Redesigning a minibinder against a bacterial pyridoxamine 5'-phosphate oxidase domain protein

The target was a bacterial pyridoxamine 5'-phosphate oxidase N-terminal domain-containing protein.

Target sequence: MTSEQLQDLRELLSSQRLLSLSVLIDGAPYAGLLPYTFVPEHGAVLVHASKLARHTRGLEPGARFSMVIHRPDRPDADPLQVPRVTLEGTVEVLERGTDDYREGQRSYIARFPSSEQTFQLGDFNLYHLRFEKGRYVGGFARAVNVTARDVKLLA

Starting minibinder, 65 residues: MTKEEKLDKAFEILIRKYRELKSIKERNGSLTPEERRRLDRVLDQYTILILFPDGDYDLEAIEAS

A model of the two together, with the target as the first chain:
Amino acid sequence: MTSEQLQDLRELLSSQRLLSLSVLIDGAPYAGLLPYTFVPEHGAVLVHASKLARHTRGLEPGARFSMVIHRPDRPDADPLQVPRVTLEGTVEVLERGTDDYREGQRSYIARFPSSEQTFQLGDFNLYHLRFEKGRYVGGFARAVNVTARDVKLLA
Amino acid sequence: MTKEEKLDKAFEILIRKYRELKSIKERNGSLTPEERRRLDRVLDQYTILILFPDGDYDLEAIEAS
Repeated sequence: MTSEQLQDLRELLSSQRLLSLSVLIDGAPYAGLLPYTFVPEHGAVLVHASKLARHTRGLEPGARFSMVIHRPDRPDADPLQVPRVTLEGTVEVLERGTDDYREGQRSYIARFPSSEQTFQLGDFNLYHLRFEKGRYVGGFARAVNVTARDVKLLA
Repeated sequence: MTKEEKLDKAFEILIRKYRELKSIKERNGSLTPEERRRLDRVLDQYTILILFPDGDYDLEAIEAS
């Protein structure tokens, strides 16, 4: 990716609040919609999910995920030009009592202050959805692969 | 009631419902389809409160759902 494309990807990841998640549950694809925050220093997004939610069954440590983040569809614009990214990688669970967990908790609450109350619930975990590769579409003729090198440059 | 107080009460209702459904799952080992639907609604409503803290929430409707 060019420096301009990387900056556009950073802005997309930073500006949206929801991701469309794809995981495997019992060998079948399952789609979920989750609030997230972008954590560029970890090459990841951070989600806070209940162990009781169905999509969390696909978020075991080391599990594969795919996700889509996109800008809003506009009725007065070509929907095929909606800026979007598909990213895939590996799930990591943040361990309670670590610096990564404390940092993740602060970052999530900074993005979503009302979420502070649910961190008192013992069944919610913090997850890194760590990016490995993907595809960014920034508009007309702007489709490009996101490589592992590009992920490192998001930081 | 302020928006902040209304949001806090909405979270209190959702957390109580969440704990009730968790307790059912722990006792029975699973949830019935209706209990699963109730839990999914709680989690969906929780997501809404996170994304829209300034919303005009109907506490009676949240309680009844």

All structures and outcomes here are model predictions, and experiments might show something different.

The first step evaluated L49H, in the binder's second helix, and the result was a looser predicted binder than the starting design, which served as the reference. L49 had made a backbone hydrogen bond to the target's S114, whereas histidine only grazed that residue. On the first helix, the binder's D8 and F11 also lost their hold on the target's Q117. Histidine has the same backbone atoms to offer, so its side chain probably shifted how the binder sat.

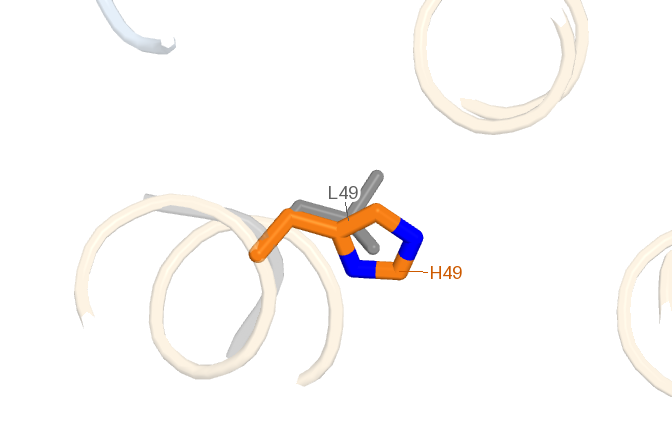
L49H, with the old side chain in gray and the new one in orange; target residues, blue in these close-ups, are too far away to be drawn here. Here and below, any dashes link polar atoms that lie close in one sampled model; a bond that most other predictions lack is treated as absent in the text.

Upon L43A, also in the second helix, the complex was predicted to form far less readily. L43 had rested against the target's A53, and with alanine the model could not place the binder reliably. Two alanines facing each other offer little nonpolar surface, so leucine's reach was probably needed to fill the space.

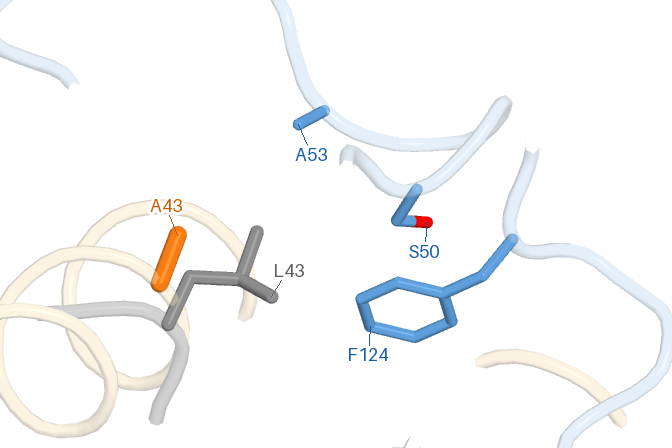
L43A with the target's S50, A53 and F124.

With I50A, the binder's predicted association with the target deteriorated sharply. I50, near the end of the second helix, had nestled against the target's F112 and S115, and the variant had no trustworthy binding position. Burying a branched hydrocarbon beside an aromatic ring is generally favorable, and a lone methyl group apparently could not take over the job.

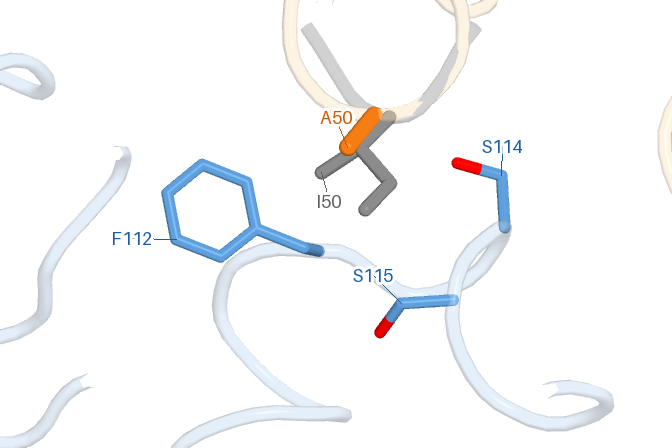
I50A with the target's F112, S114 and S115.

In the presence of L51I, modelled binding appeared diminished. The binder's L51 had hydrogen-bonded through its backbone to the target's R17 and lain against R17, L18, P35 and F112. The isoleucine variant's placement was too uncertain for its contacts to be read. Isoleucine is as large and greasy as leucine but branches closer to the backbone, which suggests that shape mattered here. The starting design remained the reference.

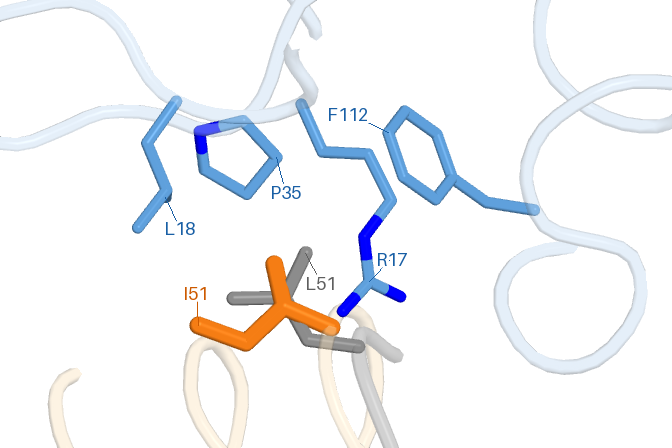
L51I with the target's R17, L18, P35 and F112.

Carrying I15K, in the first helix, the binder was improved in predicted binding. Isoleucine had simply leaned on the target's L121. Lysine kept that contact and added hydrogen bonds to the target's Q117 and Q120, a good use of a long hydrocarbon stem with a polar tip. Elsewhere, the binder's Y46 gained a contact with L121 but lost its hydrogen bond to the target's T118, and D8 lost its bond to Q117. The gains apparently outweighed the losses, and this design became the reference.

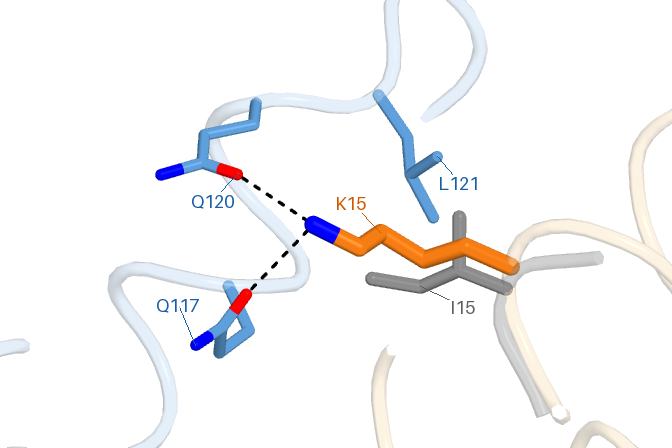
I15K with the target's Q117, Q120 and L121.

The next step evaluated Y46F, in the second helix, and gave a tighter predicted binder than the reference. Tyrosine had lain against the target's T118, L121 and F124, while phenylalanine held on to T118 and L121. No new contact accounted for the gain. However, the tyrosine's hydrogen bond to T118 had disappeared in the previous step, so the substitution may have removed an unpartnered hydroxyl from a largely nonpolar patch. Y46F was carried forward with I15K.

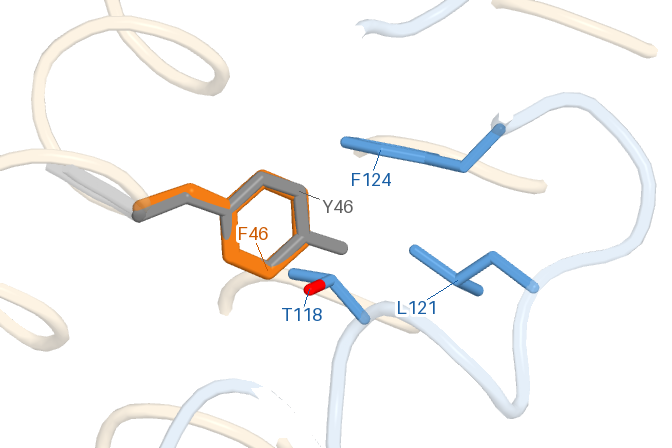
Y46F with the target's T118, L121 and F124.

Upon F46L, the modelled complex formed much less readily. Phenylalanine had covered the target's T118 and L121, but with leucine no dependable arrangement of the two proteins emerged. Since leucine is also hydrophobic, the site probably required the longer reach or flat face of a ring. F46 stayed in the reference.

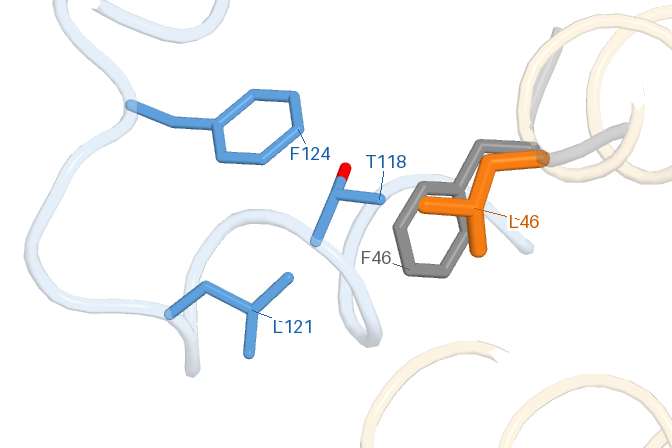
F46L, with the variant laid onto the earlier design's pose, beside the target's T118, L121 and F124.

With E20K, in the first helix, predicted association deteriorated severely. Neither the glutamate nor the lysine made a consistent contact with the target, so the contacts did not explain the result. Reversing a charge could disturb the binder's own helix or its overall electrostatics, but that is conjecture. The glutamate was retained.

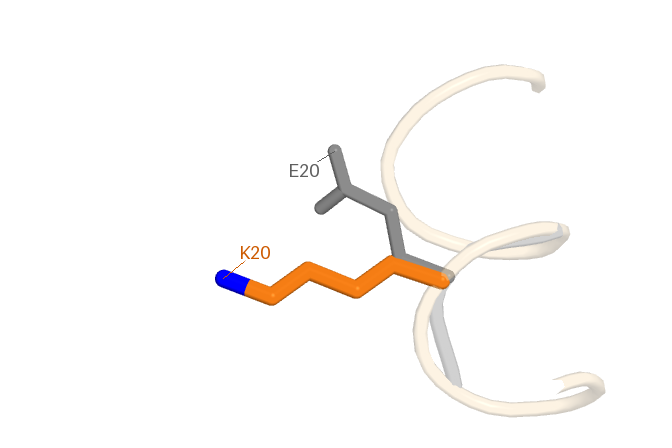
E20K, with the old binder laid onto the new pose and no target residue near enough to be drawn.

In the presence of L7V, near the start of the first helix, predicted binding appeared essentially unaffected. The binder's L7 had only brushed the target's S114, and the shorter valine had no lasting contact at all. That light touch seemed to contribute little, and the reference did not change.

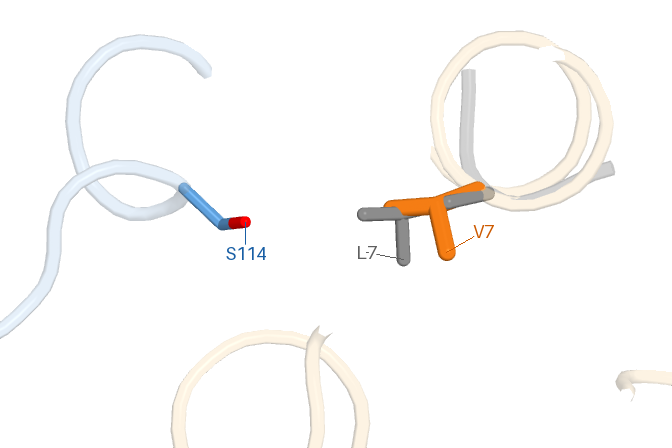
L7V with the target's S114.

Carrying L7I, the binder was about unchanged in computed binding. Isoleucine skimmed the target's S114 much as leucine had. Together with the valine result, this suggested a position on the fringe of the interface, where the exact shape of an aliphatic side chain hardly mattered. Leucine stayed in place.

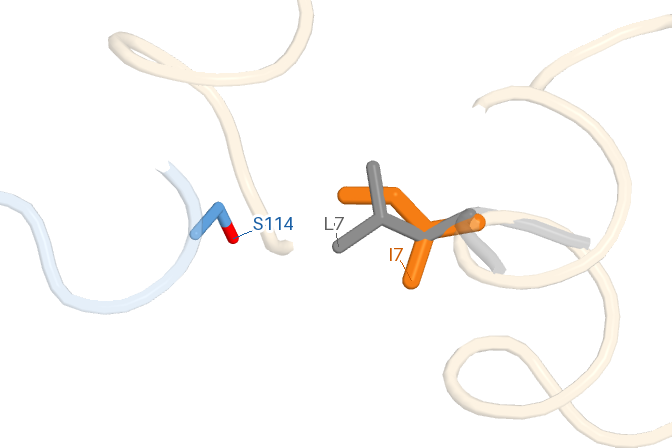
L7I with the target's S114.

The following step evaluated K22R, in the first helix, and the resulting binder was predicted to hold the target more tightly than the reference. Lysine had lain along the target's L52 and D123 and formed a salt bridge with D123. Arginine preserved all of this and added a hydrogen bond to the backbone of the target's L121. Its broad guanidinium group can donate hydrogen bonds in several directions, which probably let it serve both partners. Nearby, the binder's Y18 gained a hydrogen bond to D123, and its R19 settled against L121. K22R joined I15K and Y46F in the new reference.

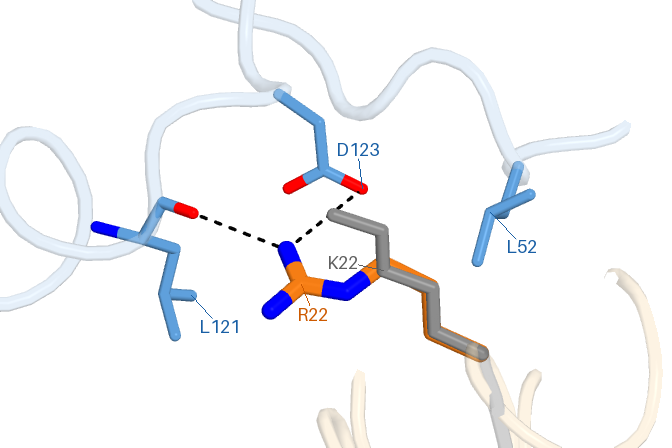
K22R with the target's L52, L121 and D123.

Upon L51G, the complex was predicted to form less readily. Glycine kept the backbone hydrogen bond to the target's R17 but gave up leucine's packing against R17, L18, P35 and F112. The binder's L49 also lost its backbone bond to the target's S114. With both glycine and isoleucine falling short, the likely lesson was that this pocket needed filling, and with a side chain of suitable shape. L51 was kept.

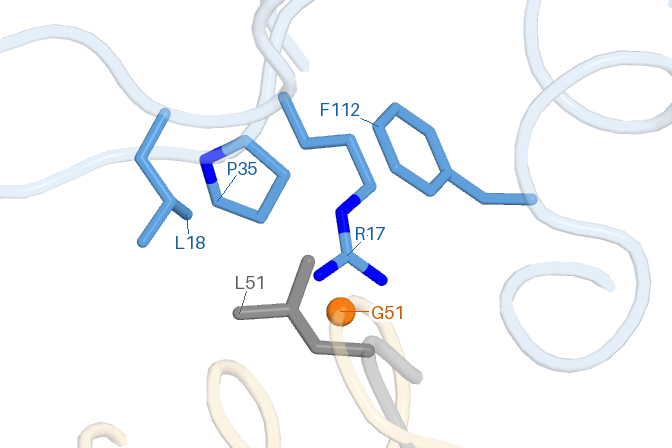
L51G with the target's R17, L18, P35 and F112.

With F46L, now made in the reference containing R22, modelled association again deteriorated sharply. In this reference F46 touched the target's F124 as well as T118 and L121. Leucine maintained no contact with the target, and the backbone bond from the binder's L49 to S114 went too. The added hydrogen bonds around position 22 evidently could not make up for the missing ring.

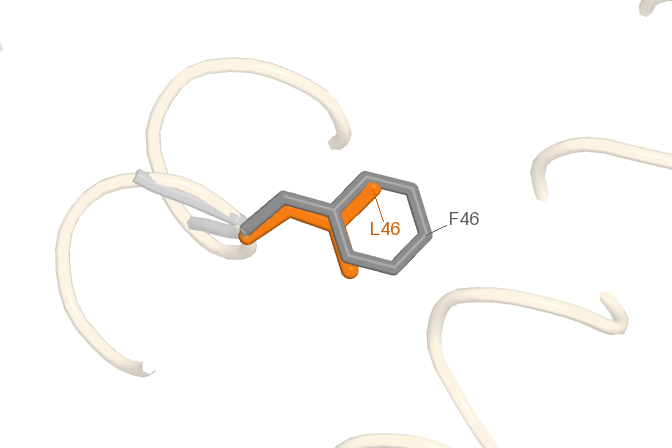
F46L, with the old binder laid onto the new pose and no target residue close enough to be drawn.

In the presence of F11L, in the first helix, predicted binding appeared diminished. Phenylalanine had spanned the target's S114 and Q117, while leucine reached only Q117. The binder's I50 picked up a contact with S114, but F46 came away from the target's F124, and L49 lost its backbone bond to S114. The larger ring may have helped to seat the second helix as well as its own, and it remained in the reference.

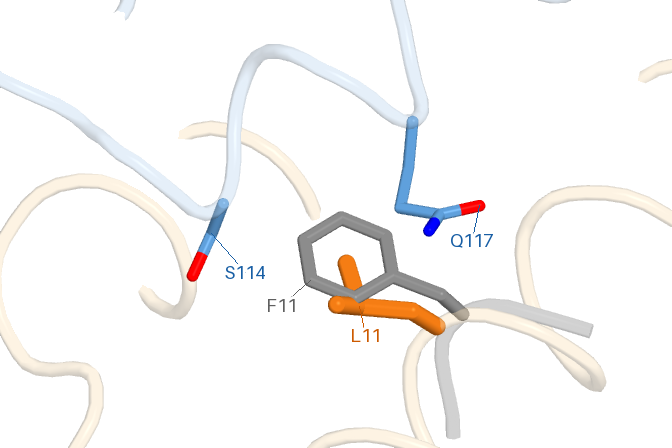
F11L with the target's S114 and Q117.

Carrying F46T, the binder was greatly impaired in predicted binding. The ring that had lain across the target's T118, L121 and F124 gave way to a small, partly polar side chain, and the model found no convincing way to dock the variant. Tyrosine and phenylalanine had both supported the modelled interface, whereas leucine and threonine had not, pointing to a need for aromatic bulk.

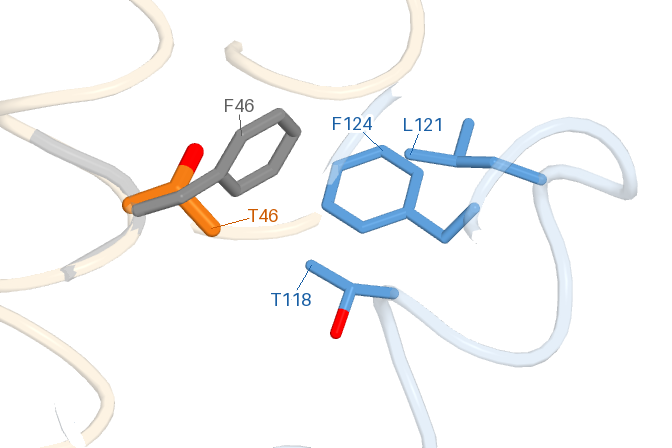
F46T, with the variant laid onto the earlier design's pose, beside the target's T118, L121 and F124.

Another step evaluated D8E, in the first helix, and produced about as tight a predicted binder as the reference. The binder's D8, whose hydrogen bond to the target's Q117 had gone with I15K, now made only glancing contact with it. The longer glutamate did the same, so extra reach seemed to buy nothing, and the substitution was not kept.

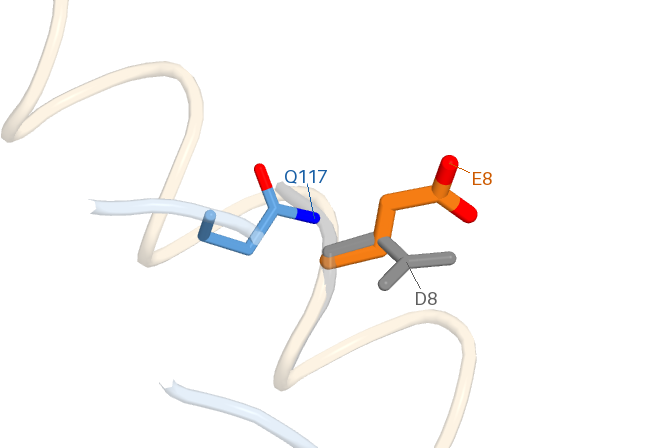
D8E with the target's Q117.

The best design overall was therefore the one carrying I15K, K22R and Y46F. Its predicted binding was far better than that of the starting design, and its interface was modelled with confidence.

Final sequence: MTKEEKLDKAFEILKRKYRELRSIKERNGSLTPEERRRLDRVLDQFTILILFPDGDYDLEAIEAS

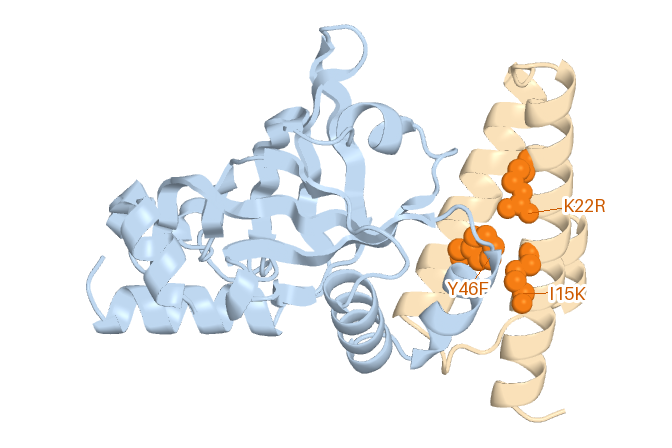
The final complex, with the target in pale blue, the binder in pale orange and the side chains that differ from the start as orange spheres.

For this target, the predictions favor a well-fitted nonpolar face on the binder's second helix. That means an aromatic ring at 46, preferably phenylalanine, against the target's T118, L121 and F124, along with leucine at 43 against A53, isoleucine at 50 against F112 and S115, and leucine at 51 among R17, L18, P35 and F112. Leucine at 49 is preferred to histidine, and its backbone bond to the target's S114 went missing in several variants with weaker predicted binding.

On the first helix, the predictions favor phenylalanine at 11 across the target's S114 and Q117, and long basic side chains that both pack and hydrogen-bond: lysine at 15 for Q117 and Q120, and arginine at 22 for D123 and the L121 backbone. The binder's Y18, bonded to the target's S50 and D123, and its D40, paired with the target's R54, also contribute contacts in the final model, though neither was varied. Positions 7 and 8 tolerated conservative substitutions without gain. The predictions argue against shrinking the side chains at 11, 43, 46, 50 or 51, moving the branch point at 51, or replacing E20 with lysine, even though that residue makes no regular contact with the target.